Engineer: The target is a JAB domain-containing protein from Burkholderiales: MKSLEFGVGLWSALMGDLHHRGQGRRESGAFLLGRVTDTAKVVYDWLTYDELDPQSLKYPIVRLDSSAFAHLWEGCATRQLEVVADIHTHPHGPAQSRSDRAYPMIALTGHIALIAPNFARGPVMPKDISFNVYQGEGRWHSYYRSDAAALIKIL

The starting antibody Fv, numbered sequentially along each chain, is: VH: EVQLVESGGGLVQPGGSLRLSCAASGFTLGDYFMNWVRQAPGKGLEWVANISFFGKAIYYVDSVRGRFTISRDNAKNSLYLQMNSLRAEDTAVYYCARDLVTPDLESPGTLDYWGQGTLVTVSS VL: DIQMTQSPSTLSASVGDRVTITCRASQSIDDNLAWYQQKPRKAPKLLIYKASTLQSGVPSRFSGSGSGTEFTLTISSLQPDDFATYYCQQVYSQRLTFGGGTKVEIK

Predicted starting complex, target first:
């Protein structure tokens, strides 16, 4: 399984962006965009859920409609990007909720979903998140602490 | 026709500030990583900064970090470079440059279109 | 940062000559190298990317080769339009660097 890679400063920028958009009181999220190499999934950019759907932060559960996904896929195709992961925040711990497990943002085997604790209120390090790999049919392999940190390289 | 037009250059004293603009036409700026590259008189090329499609990833050459800020406004099809605390060694022609988008490149940074440049002179 | 070293810094040649310019990276960059041509008081022009792929509209007398740390730009038969300064550039890291340039002058 390939690790996620973030360039210098990019992890901190992502945590800060997610926290700012959630205002310390709402969950927020983003699709991580990049390219897949032989050794890694390299993150180049992201689109937040509220950028794709301005109403997405009004409710406790983020649901994006087919129009938002069409914009995401078109934006990726035009720019030669792939969605390499998604990430969202939780109020407290990083574990997937029942809803998170049942309704993946992208329901493809091997898809990576990250969860940041504490509304991404800093500092949040790779060891603090959950790294969740979709297996199909609502099944997931989840990694925490040092195991999650080993799958995220900050350059 | 694809065009990049830089503006905002001029003469400024050390410690001063300038804001460079780059207006794009003939293509959608938001579909590309964008870059600033500079060239001191009689010298080679030096990459200054880049910015990702949506503005989330930003990198600078060490000599300008903390003094220069790259930004973009995709709705206005424009790229910017705010230059503060200018020094004599910042004297250069500043080029706006577009990243090549092709499926066979693994990394951004290949620059397929360049503007004509705008001269910044930092002198007493 | 990855340092790019070009040689020679200046090269004198005649029309029709085979011209070879070399570029060395301080670490392996695989094939993540581009070549640019710049004429006086003009912006650079992309010639070659991914070490050996010609950009659209570039004459076939230009070719690039190499991978890892050593790269070569070759002009098989120099034309009057080819007197210019040539730069290599690595695009392996997110902090881009150029070579120092090679000026090709008329002999």
């Amino acid at each position: 399984m390939k690790s996620l890679e973030f360039g210098v400063g990019l992890w901190s920028a992502l945590m800060g962006d997610l926290h700012h958009r959630g205002q310390g009181r709402r969950e927020s999220g983003a699709f991580l965009l990049g390219r897949v190499t032989d050794t890694a999934k390299v993150v180049y950019d992201w689109l937040t859920y509220d950028e794709l759907d301005p109403q997405s932060l009004k409710y406790p559960i983020v649901r994006l409609d087919s129009s938002a996904f069409a914009h995401l896929w078109e934006g990726c195709a035009t720019r030669q990007l792939e969605v390499v992961a998604d990430i969202h925040t939780h109020p407290h711990g990083p574990a997937q909720s029942r809803s998170d497990r049942a309704y993946p943002m992208i329901a493809l085997t091997g898809h990576i979903a990250l969860i940041a604790p504490n509304f991404a209120r800093g500092p949040v390090m790779p060891k603090d998140i959950s790294f969740n790999v979709y297996q199909g049919e609502g099944r997931w392999h989840s990694y925490y602490r040092s195991d999650a940190a080993a799958l995220i390289k900050i350059l | 026709e694809v065009q990049l037009v830089e503006s905002g250059g001029g003469l400024v004293q050390p410690g001063g500030s300038l804001r460079l603009s780059c207006a794009a036409s003939g293509f959608t700026l938001g579909d590309y990583f964008m870059n600033w590259v500079r060239q001191a008189p009689g010298k080679g090329l030096e990459w200054v900064a880049n910015i990702s499609f949506f503005g989330k990833a930003i990198y600078y050459v060490d000599s300008v970090r903390g003094r220069f800020t790259i930004s973009r406004d995709n709705a206005k099809n424009s790229l910017y470079l705010q230059m503060n605390s200018l020094r004599a060694e910042d004297t250069a022609v500043y080029y706006c440059a577009r990243d090549l988008v092709t499926p066979d490149l693994e990394s951004p940074g290949t620059l397929d279109y360049w503007g004509q440049g705008t001269l910044v002179t930092v002198s007493s | 940062d990855i340092q790019m070293t070009q040689s020679p810094s200046t090269l004198s040649a005649s029309v029709g000559d085979r011209v070879t310019i070399t570029c060395r990276a301080s670490q392996s960059i695989d094939d993540n190298l581009a070549w640019y041509q710049q004429k006086p008081r003009k912006a650079p022009k992309l010639l070659i990317y991914k070490a050996s792929t010609l950009q659209s509209g570039v004459p076939s007398r230009f070719s690039g080769s190499g991978s890892g740390t050593e790269f070569t730009l070759t002009i098989s038969s120099l034309q009057p339009d080819d007197f210019a300064t040539y730069y290599c550039q690595q695009v392996y890291s997110q902090r881009l660097t150029f070579g120092g340039g090679t000026k090709v002058e008329i002999k």

Analyst: None of these binders has been made or assayed, so all structures and binding effects are predictions.

Engineer: What does light Q94D do?

Analyst: Light Gln94, in CDR-L3, only grazes target Gly7 and Val8. The variant is predicted to bind far worse. The aspartate hydrogen-bonds to the backbone of target Gly9, but heavy Asp31 loses target Thr78 and heavy Leu105 loses its backbone bond to target Arg35. Those losses may outweigh the gain.

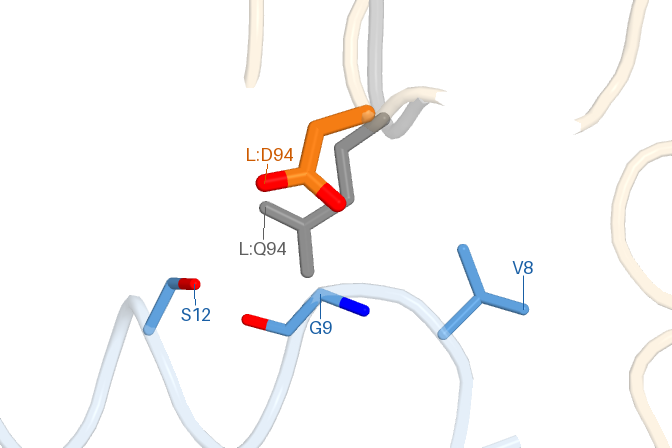
Light Q94D near target Val8, Gly9 and Ser12, with the old side chain gray, the new one orange and target residues blue. Only one of the repeated predictions is pictured each time, with dashes for its possible hydrogen bonds; only those that persist from model to model count as bonds in the text.

Engineer: And heavy F54M/S107P?

Analyst: Heavy Phe54, in CDR-H2, packs against target Leu33, Asp45, Leu47 and Arg79, with a backbone bond to Asp45. Heavy Ser107, in CDR-H3, brushes target Arg35 and Tyr44. The pair underperforms badly in silico. Methionine keeps everything except target Leu33, proline grazes only Tyr44, and heavy Tyr59 gains target Val8. A flexible chain may fill the ring's space poorly, though proline could also be responsible.

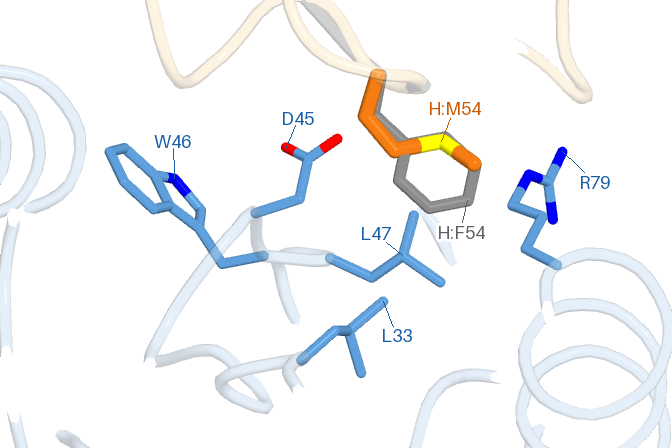
Heavy F54M with target Leu33, Asp45, Leu47 and Arg79.

Engineer: What about heavy F33L/A57T?

Analyst: Heavy Phe33, in CDR-H1, skims target Tyr44, while heavy Ala57, in CDR-H2, skims target Leu10, Tyr44 and Asp45. Predicted binding is much worse. No reliable pose emerges, so contacts cannot explain why.

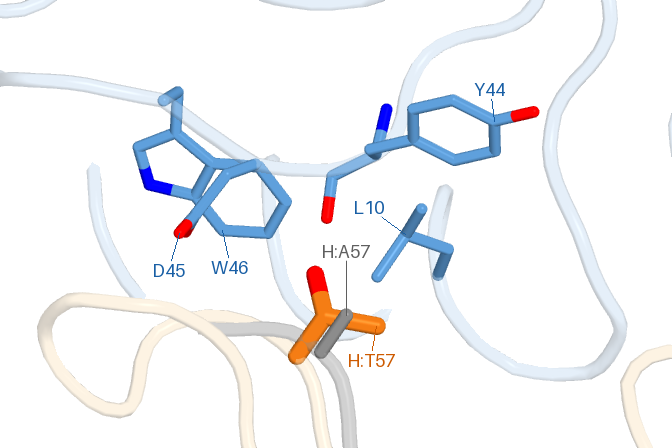
Heavy A57T laid onto the earlier pose, near target Leu10, Tyr44 and Asp45.

Engineer: How does heavy L105F/light Q94V fare?

Analyst: Heavy Leu105, in CDR-H3, has a backbone bond to target Arg35, and light Gln94 grazes target Gly7 and Val8. This step greatly underperforms in silico. Phenylalanine trades the bond for packing against Arg35, and valine makes no lasting contact. Heavy Asp31 loses target Thr78, and heavy Glu106 loses its backbone bond to target Tyr44. The new packing probably cannot repay those losses.

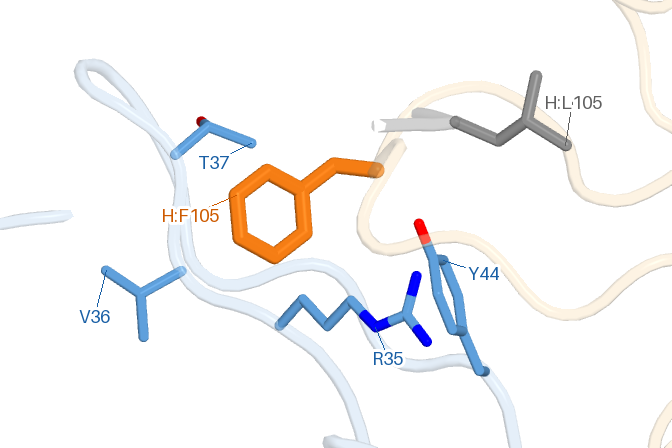
Heavy L105F with target Arg35 and Tyr44.

Engineer: And heavy F53L/Y59M?

Analyst: In CDR-H2, heavy Phe53 rests against target Arg79 and Leu81, with a backbone bond to Asp45, while heavy Tyr59 brushes target Gly7, Val8 and Leu10. The design is predicted to bind far worse. Its placement is too uncertain to suggest a cause.

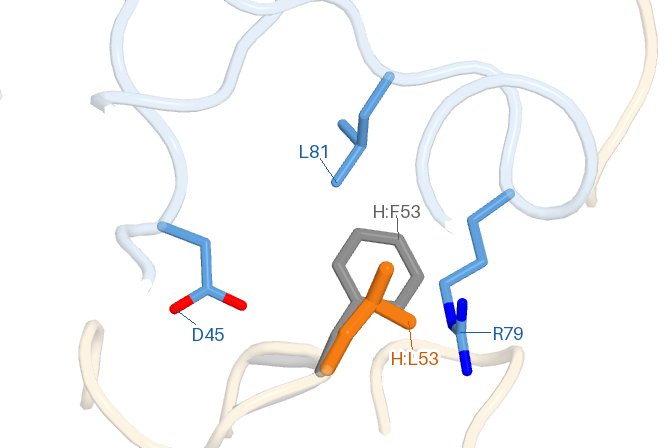
Heavy F53L with target Asp45, Arg79 and Leu81.

Engineer: What happens with heavy F33L/F54R?

Analyst: Heavy Phe33 skims target Tyr44, and heavy Phe54 covers target Leu33, Asp45, Leu47 and Arg79. In silico, the pair underperforms severely. There is no dependable pose. A charge beside two leucines could be costly, but neither replacement is isolated.

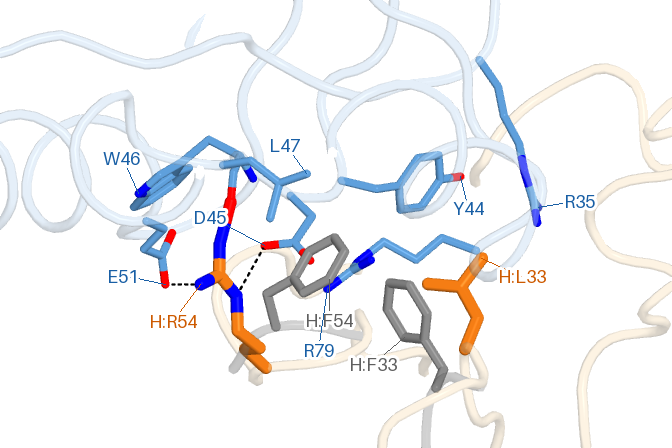
Heavy F33L/F54R with target Tyr44, Asp45, Leu47 and Arg79.

Engineer: And heavy K56R?

Analyst: Heavy Lys56, in CDR-H2, forms a salt bridge with target Glu51, lies against Asp45 and Trp46, and bonds to the Trp46 backbone, close to the target's positive Arg21. Arginine is predicted to bind much worse. The pose is unresolved, but keeping the charge appears insufficient, perhaps because the broader guanidinium group fits poorly.

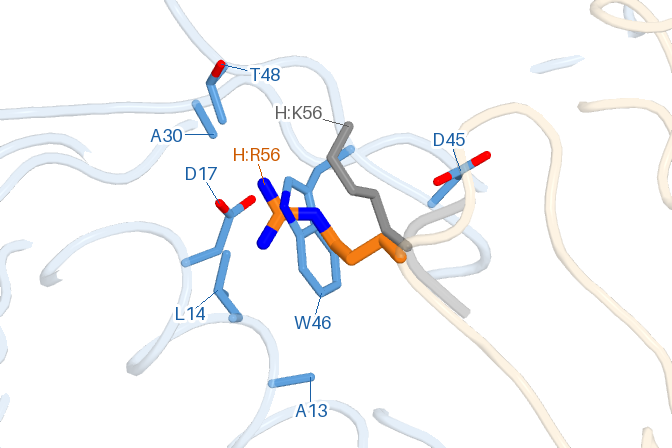
Heavy K56R laid onto the earlier pose, near target Asp17, Asp45 and Trp46.

Engineer: What about heavy S52R/T102H?

Analyst: Heavy Ser52, in CDR-H2, sits against target Asp45 and hydrogen-bonds to it. Heavy Thr102, in CDR-H3, has no stable contact. This underperforms by a wide margin in silico. Arginine may be too large for the serine's space, though without a trustworthy pose that is conjecture.

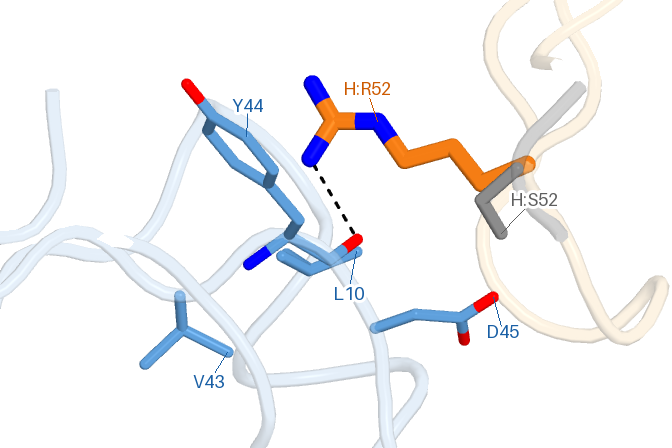
Heavy S52R with target Leu10, Tyr44 and Asp45.

Engineer: And heavy F53L alone?

Analyst: This removes the ring lying against target Arg79 and Leu81. Predicted binding is far worse. Leucine keeps both contacts and the backbone bond to target Asp45. Heavy Ala57 gains target Leu10 and light Gln94 gains target Tyr44, while heavy Leu105 loses its bond to target Arg35. The contacts explain little, but the flat ring may fit better.

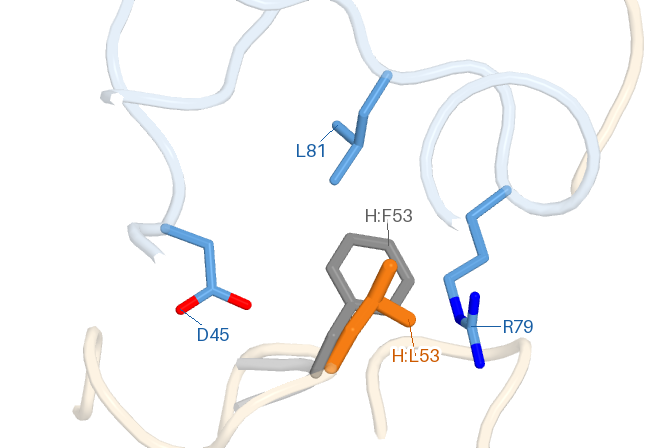
Heavy F53L beside target Asp45, Arg79 and Leu81.

Engineer: How about heavy A57H?

Analyst: The alanine lightly touches target Leu10, Tyr44 and Asp45. Histidine underperforms sharply in silico. The antibody adopts a different pose, with histidine against target Tyr103 and Pro104 and bonded to the latter's backbone. The original site probably lacks room for a ring.

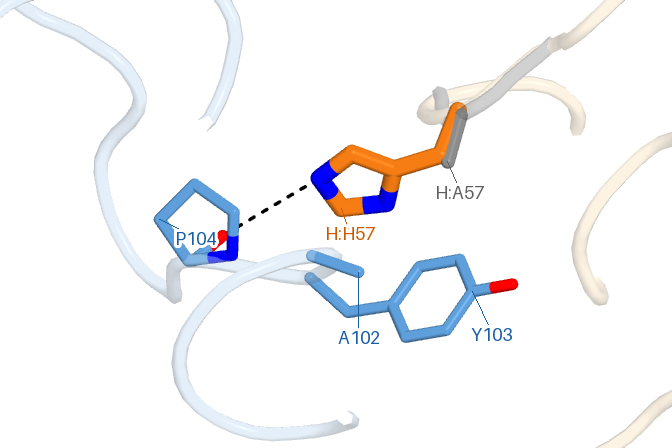
Heavy A57H near target Tyr103 and Pro104, with the old binder laid onto the new pose.

Engineer: And heavy L100P/D104N?

Analyst: Neither CDR-H3 residue touches the target consistently. The pair outperforms the start in silico and becomes the incumbent. The new residues also lack steady contacts, but heavy Val101 gains a backbone bond to target Arg35 and packing against Tyr44, and heavy Tyr59 meets target Val8. Heavy Leu105 and Glu106 lose their backbone bonds, and heavy Asp31 loses target Thr78. Proline's stiffness, the removed charge or both may reshape the loop.

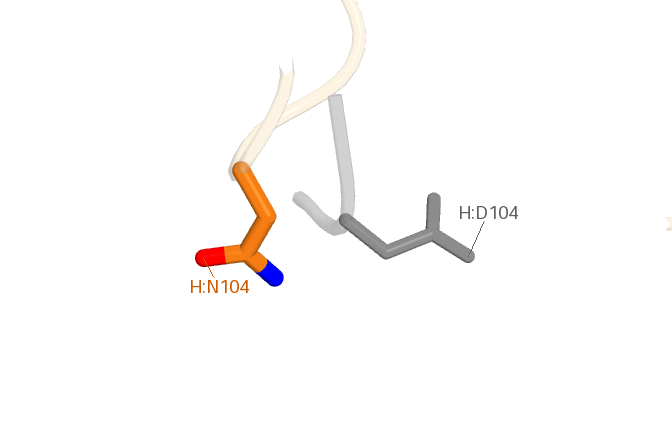
Heavy D104N, with no target residue close enough to draw.

Engineer: What does heavy F53S do?

Analyst: The phenylalanine still contacts target Asp45, Arg79 and Leu81. Serine is predicted to bind far worse than the incumbent. It keeps the first two but loses Leu81. Among other shifts, heavy Tyr59 leaves target Val8, and heavy Val101 bonds to target Gln80 instead of Arg35. A small polar group likely leaves the hydrophobic surface uncovered.

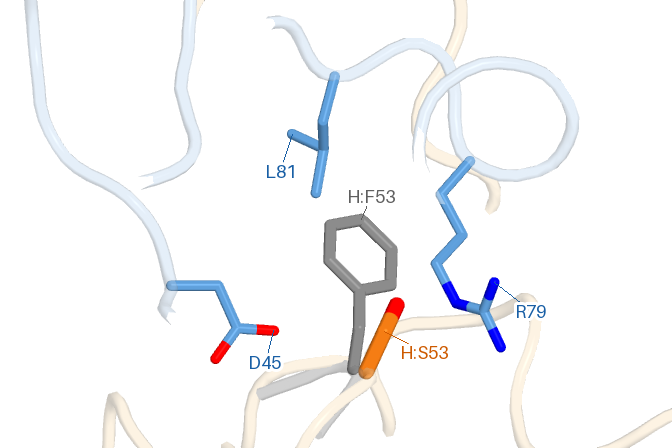
Heavy F53S with target Asp45, Arg79 and Leu81.

Engineer: And heavy E106S?

Analyst: In the incumbent, this CDR-H3 glutamate has no persistent contact. The variant is predicted to bind better and is carried forward. Serine has none either, but heavy Val101 now also packs against target Arg35. The effect seems indirect, perhaps through loop shape or reduced negative charge.

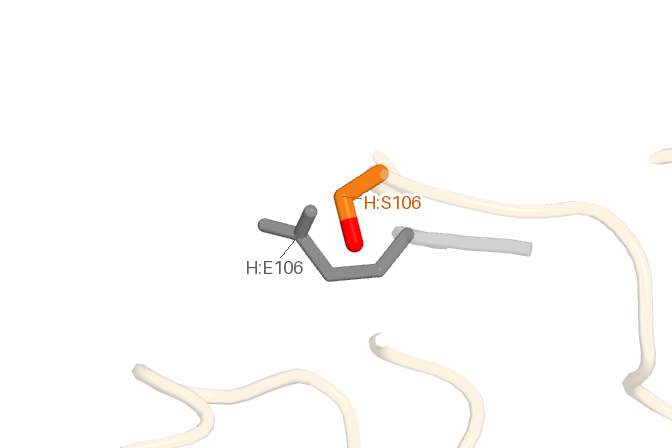
Heavy E106S, with no target residue within drawing range.

Engineer: What about heavy I58K/V101F?

Analyst: Heavy Ile58, in CDR-H2, lacks a stable contact. Heavy Val101 touches target Arg35 and Tyr44, with a backbone bond to Arg35. This step outperforms the incumbent in silico and takes its place. Phenylalanine keeps those interactions, lysine finds no steady partner, and heavy Ser106 gains a backbone bond to target Tyr44. A ring may suit the flat arginine and tyrosine groups, though the lysine could contribute.

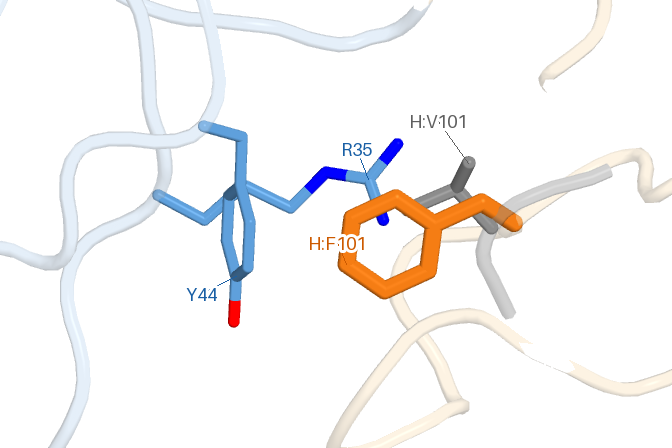
Heavy V101F with target Arg35 and Tyr44.

Engineer: And heavy K56V/F101Y?

Analyst: Heavy Lys56 bonds with target Asp45, Trp46 and Glu51, and heavy Phe101 lies against target Arg35 and Tyr44. Binding is predicted to be much worse. Valine merely packs against Asp45 and Trp46, while tyrosine keeps Tyr44 and the Arg35 bond but loses the Arg35 packing. Heavy Thr102 and Ser106 lose backbone bonds too. Losing lysine's salt bridge and hydrogen bonds is a plausible cause, but tyrosine may share the blame.

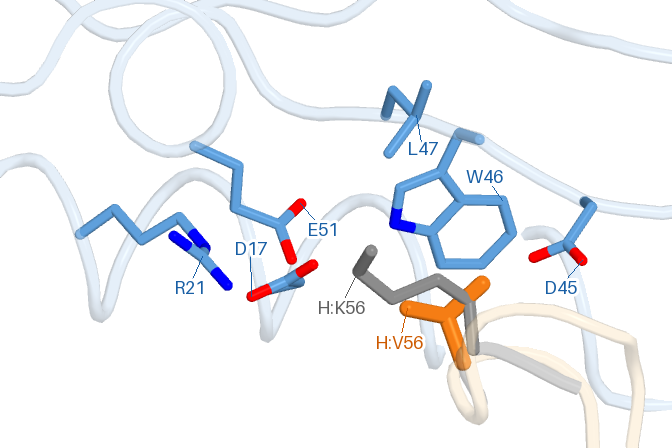
Heavy K56V with target Arg21, Asp45, Trp46 and Glu51.

Engineer: How does heavy G30Y/F53W fare?

Analyst: Heavy Gly30, in CDR-H1, has a backbone bond to target Arg79, and heavy Phe53 contacts target Asp45, Arg79 and Leu81. The pair underperforms in silico. Tyrosine adds packing against Arg79, and tryptophan against target Tyr44 and Asp45. However, heavy Phe101 and Thr102 lose target Arg35, which passes to heavy Pro103. The extra bulk may displace CDR-H3.

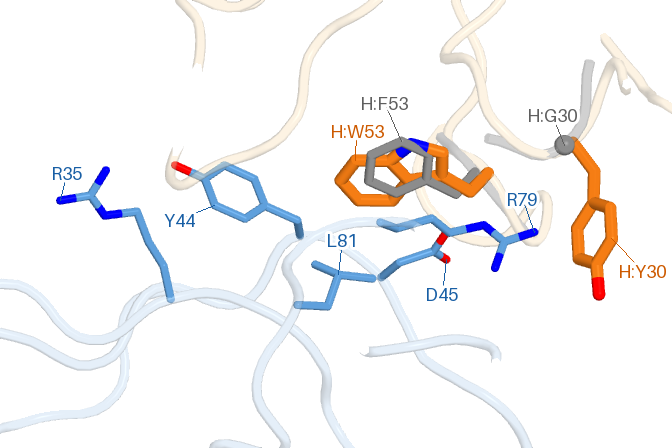
Heavy G30Y/F53W with target Tyr44, Asp45, Arg79 and Leu81.

Engineer: And heavy Y59F/F101L?

Analyst: Heavy Tyr59 grazes target Gly7, Val8 and Leu10, while heavy Phe101 spans target Arg35 and Tyr44. This design is predicted to bind far worse. Heavy Phe59 and Ala57 settle against target Leu10, and the new leucine keeps Arg35 but loses Tyr44. Heavy Pro103 loses target Gln80, and heavy Ser106 its bond to Tyr44. Leucine's shape may support the loop poorly, though the replacements cannot be separated.

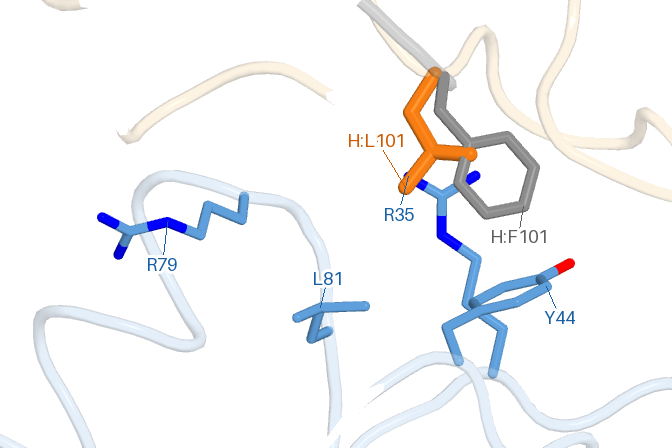
Heavy F101L with target Arg35 and Tyr44.

Engineer: Which design is best overall?

Analyst: The one carrying heavy I58K/L100P/V101F/D104N/E106S, predicted to bind far better than the start, with a confidently modelled interface: VH: EVQLVESGGGLVQPGGSLRLSCAASGFTLGDYFMNWVRQAPGKGLEWVANISFFGKAKYYVDSVRGRFTISRDNAKNSLYLQMNSLRAEDTAVYYCARDPFTPNLSSPGTLDYWGQGTLVTVSS VL: DIQMTQSPSTLSASVGDRVTITCRASQSIDDNLAWYQQKPRKAPKLLIYKASTLQSGVPSRFSGSGSGTEFTLTISSLQPDDFATYYCQQVYSQRLTFGGGTKVEIK

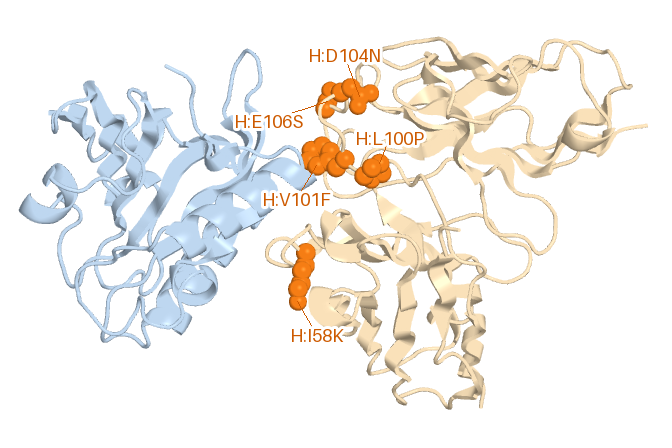
The final complex, with the target pale blue, the binder pale orange and the changed side chains as orange spheres.

Engineer: What does this target want from a binder?

Analyst: The predictions favor an intact CDR-H2 along the target strand containing Asp45 and Trp46. That means a small hydrogen-bonding serine at heavy 52, phenylalanines at heavy 53 and 54 against the target's leucines and Arg79, lysine at heavy 56 reaching target Glu51, and little bulk at heavy 57. Single replacements support this at heavy 53, 56 and 57, while the rest relies on pairs. Heavy Gly30 and Asp31 hold target Arg79 through a backbone bond and a salt bridge.

In CDR-H3, they favor a less acidic loop with proline at heavy 100 and phenylalanine at heavy 101, making backbone bonds to target Arg35 and Tyr44. They disfavor swapping the CDR-H2 anchors even for similar residues, and gaining peripheral contacts at the expense of that loop's hold.